# A nanobody interface on L-rhamnose mutarotase

## The site

This site on an actinomycete L-rhamnose mutarotase poses a mixed chemical problem. A strand bearing phenylalanines is flanked by an acidic helix and a proline-containing loop, so a binder must cover hydrophobic surface while accommodating nearby carboxylates and backbone groups.

Target sequence: MSSAGPGEPFEFHTFLAPGRGPAYDDFHRAIPADLDAVMRAAGVIAWRIYRNDLILTHQVVALDRQHMDEVLDKDPVNQRWQQEVAPYLVDTPATDIGDDPGDLVWDFSWPTR

Starting nanobody: QVQLVESGGGLVQAGGSLRLSCAASGLTFSTYAMGWFRQAPGKEREFVAAIPLSWLTYYADSVKGRFTISRDNSKNTQYLQMNSLKPEDTAVYYCAAAENGSGLRSGNYDYWGQGTQVTVSS

The two are predicted to dock like this:
Amino acid sequence: MSSAGPGEPFEFHTFLAPGRGPAYDDFHRAIPADLDAVMRAAGVIAWRIYRNDLILTHQVVALDRQHMDEVLDKDPVNQRWQQEVAPYLVDTPATDIGDDPGDLVWDFSWPTR
Amino acid sequence: QVQLVESGGGLVQAGGSLRLSCAASGLTFSTYAMGWFRQAPGKEREFVAAIPLSWLTYYADSVKGRFTISRDNSKNTQYLQMNSLKPEDTAVYYCAAAENGSGLRSGNYDYWGQGTQVTVSS
Repeated sequence: MSSAGPGEPFEFHTFLAPGRGPAYDDFHRAIPADLDAVMRAAGVIAWRIYRNDLILTHQVVALDRQHMDEVLDKDPVNQRWQQEVAPYLVDTPATDIGDDPGDLVWDFSWPTR
Repeated sequence: QVQLVESGGGLVQAGGSLRLSCAASGLTFSTYAMGWFRQAPGKEREFVAAIPLSWLTYYADSVKGRFTISRDNSKNTQYLQMNSLKPEDTAVYYCAAAENGSGLRSGNYDYWGQGTQVTVSS
């Protein structure tokens, strides 16, 4: 159990290979039911991804960040999803992220309306 | 109070390996993005590697394929395994922690260790 208050926000970045922005957006058009279930079981309250050209900003709120990290790290559904996303990404960070996260391209929230 | 303490630096010949450790106290490791930076004499501090989550890692181009970052949240420790070392890897290596942010720029980090010297002889 985290010592932080309920639902701490966390932000991190991932980076797209050149020219892959539109394809990334299309891939993220819907959340698969199995991934949705895993994220709920991991205690993810919100996970939003914004895209500004090749820079992806992830804004995450979780009930307990350690628990979320442990569950997602070992979960086969999340592992499969990361493998499916990997061809869009590069693992070398941009030197300047900037202040504008760009447009929302993926939105998970709990509870759903 | 937060402390980050690096260890494992030293002198090694080119082609050799070192493993750096960074132990944290005064913070819960799992709620931070952790990273490594380095600074050679006369140069600006540069990004080496970051591990925002246990399953998500980033590397500078110059170290990709040779260095591996990892973390053990139960021990409040992160590691940098450095293989195939080159003279240009010679630098002081710094552990850093970020509460909020990408962990990619030095300005995004809230806490820093004292540094550990790595010297790679040709």

Structures and outcomes alike are computed, coming from comparisons of modelled complexes rather than from measurement. Residues are numbered sequentially along each chain, not by an antibody scheme. Every swap is in the nanobody, and each step is made on and judged against the current lead, initially the starting design.

## CDR2 and its neighbours

The first step, p.Tyr32Trp/p.Ser54Asp/p.Glu99Gln, sends computed binding sharply down. No reliable pose emerges. In the lead, CDR2's Ser54 hydrogen-bonds to target Asp69 through both side chain and backbone and rests against target Asp73, while the other two positions only graze the target. A carboxylate between two aspartates would plausibly be repelled, although this swap is not isolated.

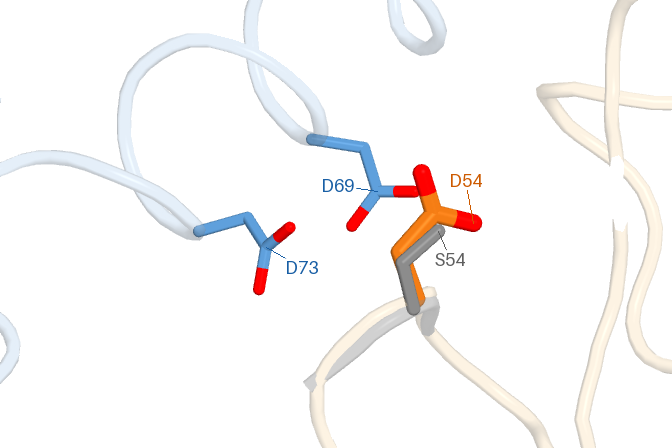
Close-up of p.Ser54Asp laid onto the earlier pose near target Asp69 and Asp73, with the old side chain gray, the new one orange and target residues blue. Only one of the repeated predictions is pictured each time, with dashes for its possible hydrogen bonds; only those that persist from model to model count as bonds in the text.

With p.Thr31Val/p.Tyr58Lys/p.Leu104Pro, the nanobody is predicted to bind far more weakly. The complex cannot be placed with confidence. Thr31 in CDR1 lies against target Arg65, and Leu104 in CDR3 covers target Phe15, Pro93 and Ile97. Tyr58 in CDR2 hydrogen-bonds to the backbone of target His13 and lies over Thr14, Phe15 and Asp91, a broad contact that lysine probably cannot reproduce.

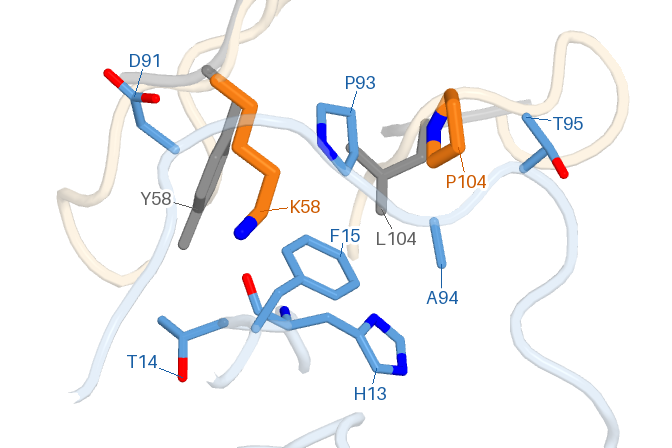
p.Tyr58Lys/p.Leu104Pro laid onto the earlier pose, near target His13, Phe15, Asp91 and Pro93.

Computed binding goes down for p.Tyr32Thr/p.Leu56Phe/p.Glu99Gln. The pose is again uncertain. Of the three, only CDR2's Leu56 has substantial contacts, with target Phe12 and Thr14, and that spot may suit its shape better than a rigid ring.

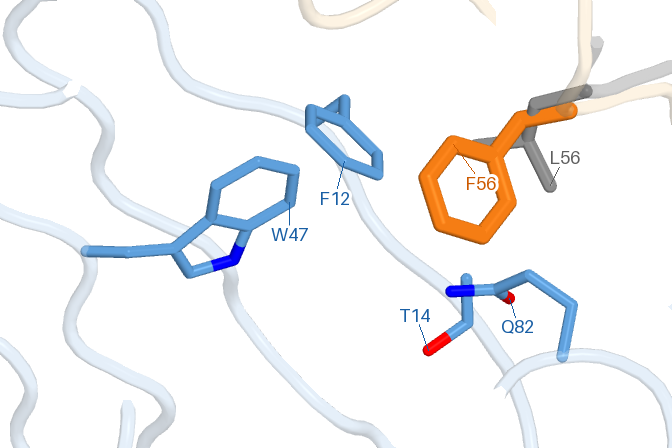
p.Leu56Phe with target Phe12, Thr14, Trp47 and Gln82.

## The phenylalanine-bearing strand

The step p.Pro52Ile/p.Leu104Phe is predicted to bind more tightly and becomes the current lead. Pro52 in CDR2 only brushed target Phe10 and Phe12, whereas isoleucine settles against Phe12. Phe104 keeps target Phe15 and Pro93 but gives up Ile97. Elsewhere, framework Arg71 gains a salt bridge to target Asp69, and CDR3's Asn100 a hydrogen bond to the backbone of target Glu11. Better hydrophobic fit is a reasonable explanation, but neither swap can be credited alone.

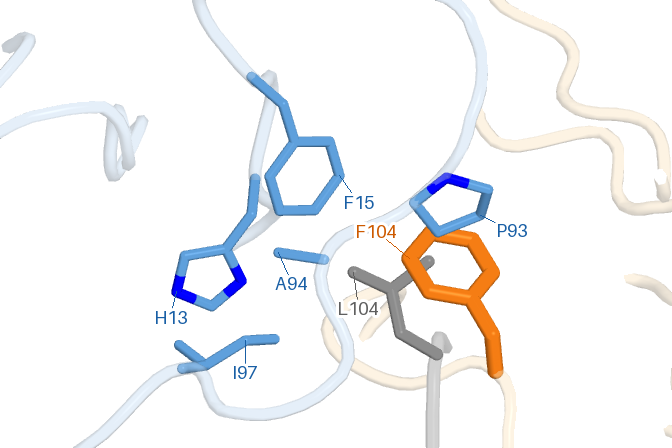
p.Leu104Phe with target His13, Phe15, Pro93, Ala94 and Ile97.

For p.Ala33Thr/p.Glu99Tyr/p.Gly107Glu, computed binding falls. Positions 33 in CDR1 and 107 in CDR3 make no lasting target contact before or after, while CDR3's new Tyr99 reaches target Arg65. Binder Tyr58 and Tyr59 gain contacts with target Thr14 and Asp91, but Ser30 loses its hydrogen bond to target Gln66 and Trp55 leaves target Leu72.

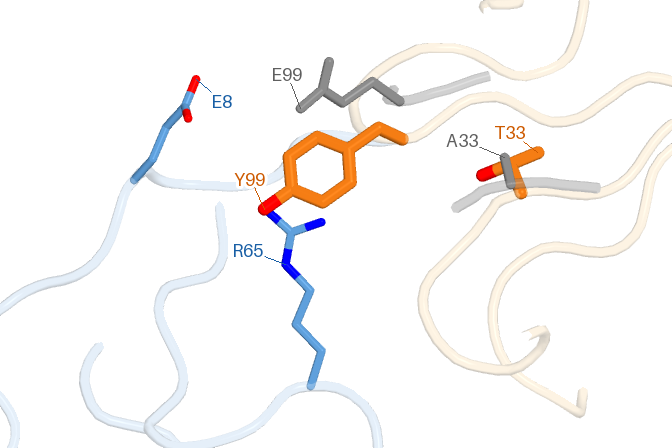
p.Ala33Thr/p.Glu99Tyr with target Glu8 and Arg65.

Next, p.Ile52Thr/p.Ser54Phe/p.Arg105Ala is predicted to bind much more weakly. No dependable complex forms. Threonine offers target Phe12 less hydrophobic surface, phenylalanine lacks the serine hydroxyl that serves target Asp69, and alanine cannot keep the salt bridge from CDR3's Arg105 to target Asp96. Any of these could contribute.

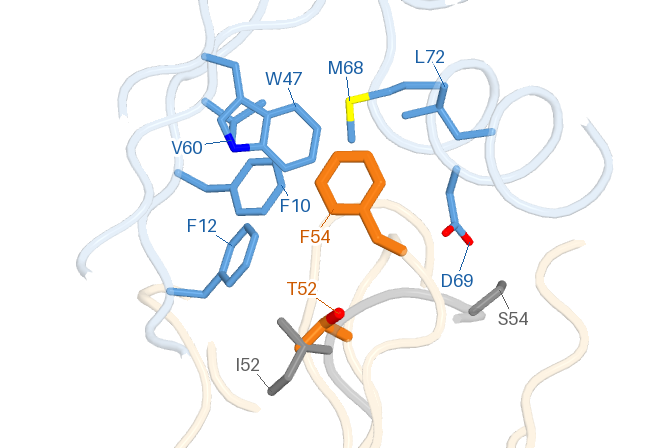
p.Ile52Thr/p.Ser54Phe laid onto the earlier pose, near target Phe12, Met68, Asp69 and Leu72.

The pair p.Ala33Thr/p.Glu99Tyr lowers computed binding too. The earlier decline therefore did not require Glu107. Tyr99 touches target Arg65 and adds a backbone hydrogen bond to it, yet the same Gln66 and Leu72 contacts disappear, along with the bond from framework Lys64 to target Thr92. Thr33 still has no steady partner, so any effect it has is presumably indirect.

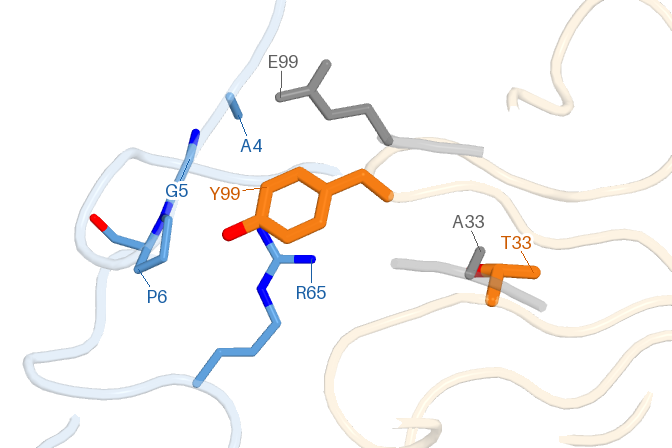
p.Ala33Thr/p.Glu99Tyr with target Ala4, Gly5, Pro6 and Arg65.

## Along the strand toward the Pro93 loop

With p.Thr31Glu/p.Tyr58Trp/p.Phe104Val, computed binding goes down. Glu31 keeps threonine's contacts with target Arg65. Trp58 covers target His13 to Phe15 and Asp91, but loses Pro93 and the hydrogen bond to the His13 backbone. Val104 retains target Pro93 without reaching Phe15, and binder Lys64 loses its bond to target Thr92. The tyrosine hydroxyl and the larger side chain at 104 may both matter.

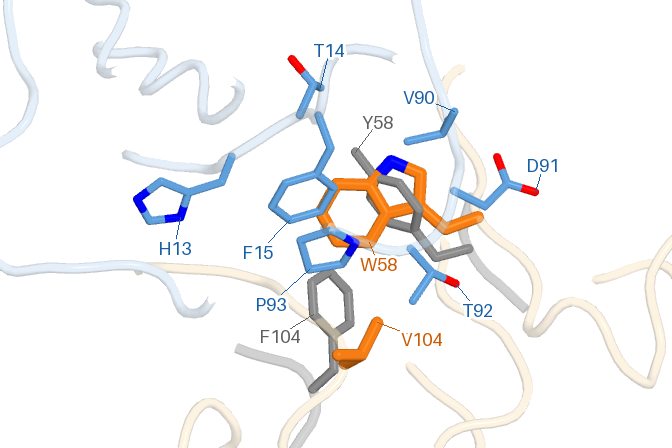
p.Tyr58Trp/p.Phe104Val with target His13, Phe15, Asp91 and Pro93.

A large drop in computed binding follows p.Leu56Gly/p.Arg105Gly. The pose is unresolved. Glycine leaves no side chain to cover target Phe12 and Thr14 or to pair with target Asp96, and it may also loosen both binder loops.

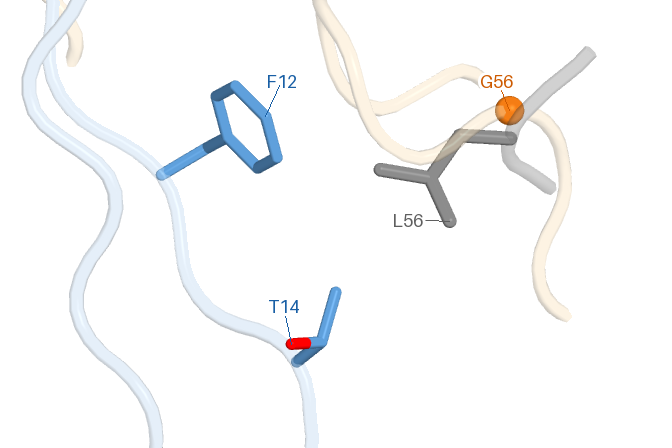
p.Leu56Gly laid onto the earlier pose, beside target Phe12 and Thr14.

The combination p.Phe29Val/p.Glu99Tyr/p.Asn108Asp raises computed binding and is carried forward as the current lead. Where Glu99 had no steady contact, Tyr99 now lies on target Glu8 and Phe10 and hydrogen-bonds to the Glu8 backbone, while its own backbone bonds to target Arg65. Binder Asn73 and Ser102 gain hydrogen bonds to target Glu70 and His13, though Leu53 leaves target Asp69.

Positions 29 in CDR1 and 108 in CDR3 have no lasting target contact in either form. Since Tyr99 also appeared in two weaker predictions, its value seems to depend on context: either Thr33 hindered it, or the present companions help position it.

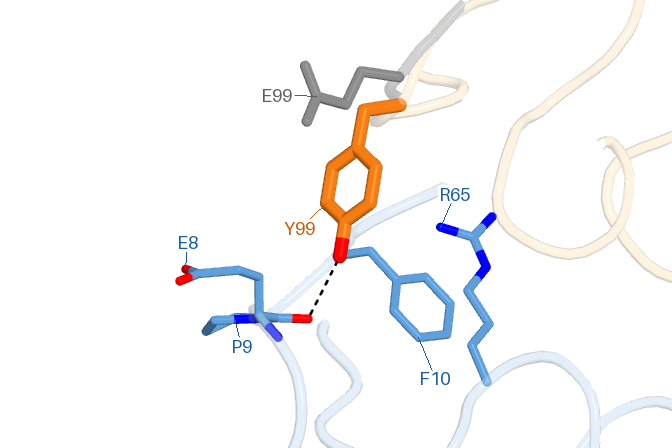
p.Glu99Tyr with target Glu8, Pro9, Phe10 and Arg65.

For p.Ile52Trp/p.Ser54His/p.Phe104Met, the prediction is much weaker binding. No convincing pose remains. Bulky rings may crowd the places where Ile52 meets target Phe12 and Ser54 meets target Asp69, while flexible methionine replaces the ring on target Phe15 and Pro93.

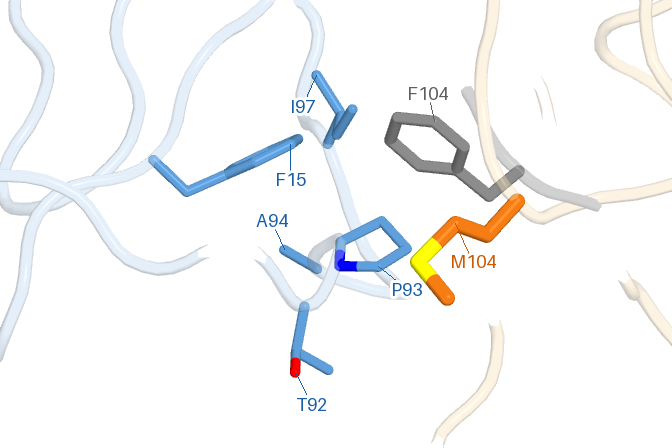
p.Phe104Met laid onto the earlier pose, near target Phe15, Pro93 and Ile97.

## Backbone contacts and the helix face

The CDR3 swaps p.Gly101Tyr/p.Asp110Glu bring computed binding down. Tyr101 preserves glycine's backbone pairing with target Glu11 and adds contacts with target Phe12 and His13, while position 110 stays clear of the target. Binder Ser102 loses its bond to His13 and Tyr58 leaves target Pro93, although Leu53 regains target Asp69. These trades do not clearly explain the decline.

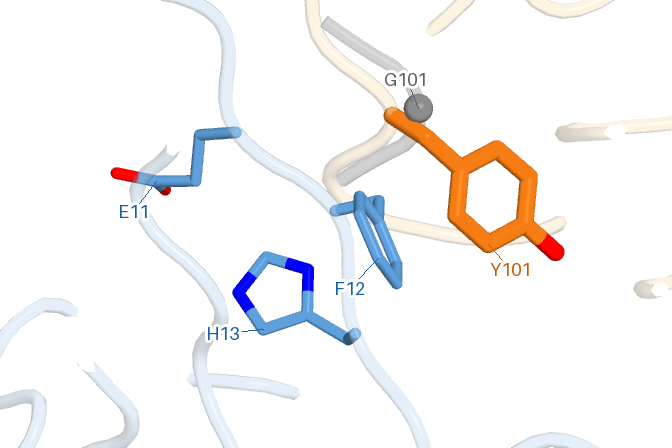
p.Gly101Tyr with target Glu11, Phe12 and His13.

With p.Ala33Ser/p.Ser54Gly, computed binding plunges. The model finds no trustworthy arrangement. Ala33 only skims target Arg65, whereas Ser54 engages target Asp69 and Asp73. Glycine adds neither bulk nor charge, which suggests that the serine hydroxyl or its backbone shape matters, though Ser33 may share responsibility.

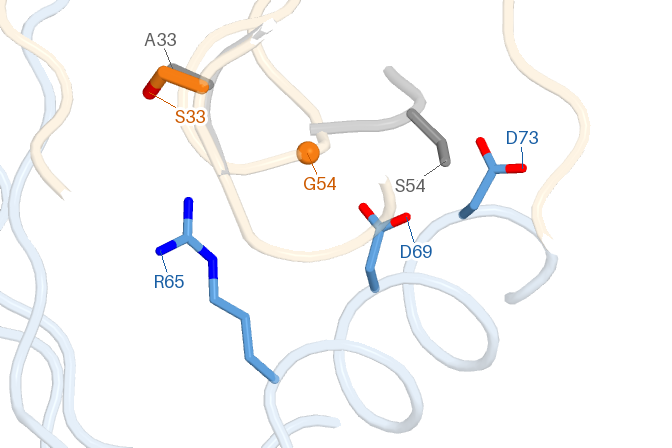
p.Ala33Ser/p.Ser54Gly laid onto the earlier pose, near target Arg65, Asp69 and Asp73.

The variant p.Tyr59Pro/p.Tyr99Gln is predicted to bind far more weakly. Its placement is uncertain. Glutamine removes the ring resting on target Glu8 and Phe10. Tyr59, at the end of CDR2, hardly meets target Asp91 and Pro93, but proline lacks a backbone NH and could distort the binder's own strand.

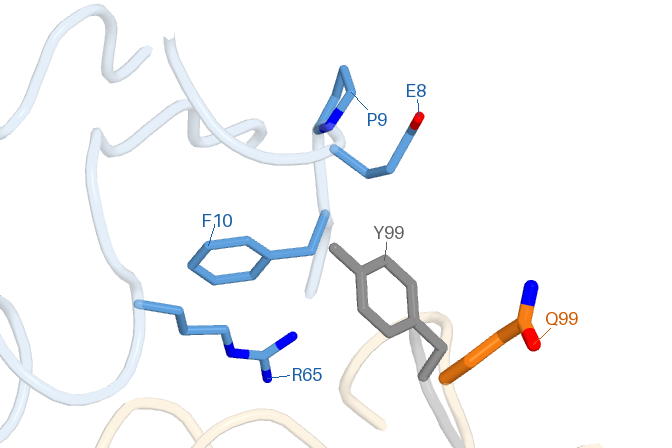
p.Tyr99Gln laid onto the earlier pose, near target Glu8, Phe10 and Arg65.

Computed binding falls steeply with p.Leu53Tyr/p.Ser54Lys. No pose can be relied on. Leu53 sits on target Phe12, where tyrosine may be too large. Lysine might seem to suit target Asp69 and Asp73, but here charge appears to be no substitute for serine's short-range hydrogen bonding.

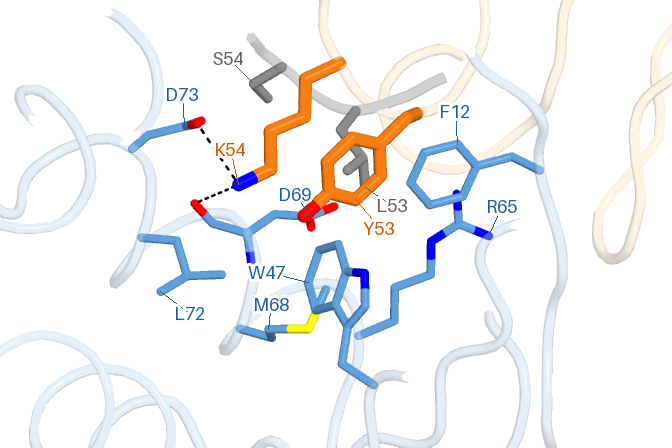
p.Leu53Tyr/p.Ser54Lys with target Phe12, Met68, Asp69 and Asp73.

## The surface around Phe15 and Pro93

The CDR3 pair p.Gly103Arg/p.Phe104Ile is predicted to bind more weakly. Gly103 grazed target Ile97, and arginine finds no steady partner. Ile104 lies along target Pro93, Ala94 and Thr95 but, like valine earlier, misses Phe15. Binder Ser102 and Leu53 gain contacts with target His13 and Asp69, while Asn73 loses target Glu70. Leaving Phe15 may be the common cost of these branched residues.

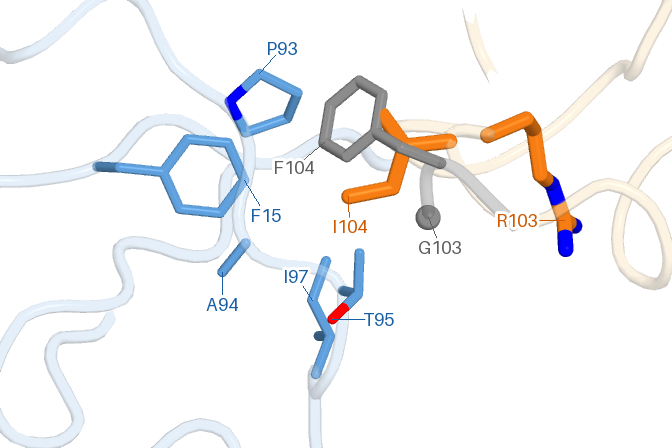
p.Gly103Arg/p.Phe104Ile with target Phe15, Pro93, Ala94, Thr95 and Ile97.

For p.Trp55Gln/p.Tyr58Glu, computed binding goes far down. A credible pose is lacking. CDR2's Trp55 spans target Asp69, Leu72, Asp73 and Gln82, more than glutamine is likely to cover. Glu58 exchanges the other ring for a negative charge close to target Asp91.

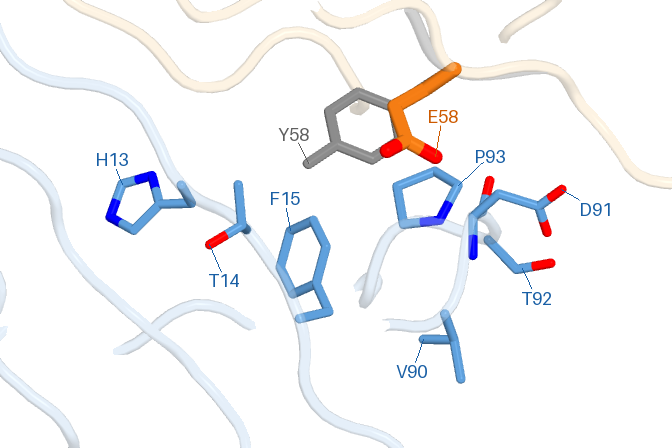
p.Tyr58Glu laid onto the earlier pose, near target His13, Phe15, Asp91 and Pro93.

The step p.Ile52Thr/p.Tyr58Gly/p.Tyr59Phe is predicted to bind much more weakly. The complex is again poorly defined. The swap at 59 is conservative, but Thr52 offers target Phe12 less, and Gly58 abandons the side-chain contacts with target His13, Phe15, Asp91 and Pro93. Every non-aromatic residue tried at 58 accompanies a lost pose.

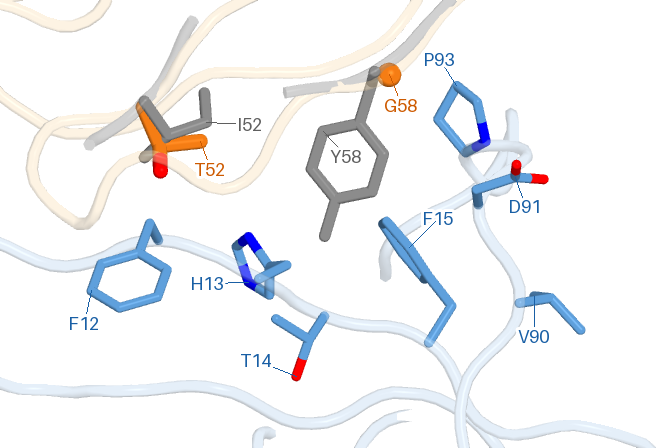
p.Ile52Thr/p.Tyr58Gly laid onto the earlier pose, near target Phe12, His13, Phe15 and Pro93.

## What the target asks of a binder

The best design overall carries p.Phe29Val/p.Pro52Ile/p.Glu99Tyr/p.Leu104Phe/p.Asn108Asp. It is predicted to bind far more tightly than the starting nanobody, and its interface is modelled with confidence.

Final nanobody: QVQLVESGGGLVQAGGSLRLSCAASGLTVSTYAMGWFRQAPGKEREFVAAIILSWLTYYADSVKGRFTISRDNSKNTQYLQMNSLKPEDTAVYYCAAAYNGSGFRSGDYDYWGQGTQVTVSS

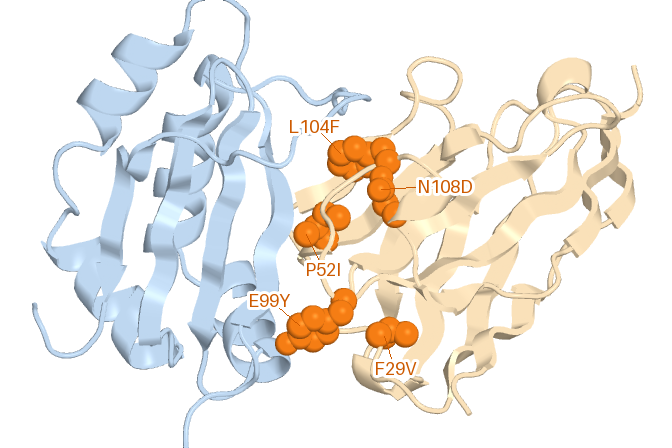
The final complex, with the target pale blue, the binder pale orange and side chains that differ from the start as orange spheres.

Because the swaps come in groups, the preferences at single positions are inferences. On the target's strand, the predictions favor medium-sized aliphatic residues at binder positions 52, 53 and 56 around target Phe12. They favor tyrosine at 58, whose ring and hydroxyl suit target Phe15 and the His13 backbone, and phenylalanine at 104 to span target Phe15 and Pro93. Tyr99 suits target Glu8 and Phe10, at least alongside Val29, Ala33 and Asp108, while binder residues 100 to 102 hydrogen-bond along target Glu11 and His13.

On the target's helix, they favor a small hydrogen-bonding serine at 54 facing Asp69, with a broad tryptophan beside it at 55. Polar binder residues complete the rim: Ser30 and Thr31 meet target Gln66 and Arg65, Arg71 and Asn73 meet target Asp69 and Glu70, Asp61 and Lys64 engage the target's Asp91–Thr92 segment, and Arg105 bonds to the target Thr95 backbone.

The predictions argue against replacing Ser54, since all five alternatives accompany a large loss. They also disfavor removing the ring at 58, shrinking or enlarging the aliphatic residues around target Phe12, placing valine or isoleucine at 104, disturbing Ala33, stripping Arg105, and bringing carboxylates close to target Asp69, Asp73 or Asp91.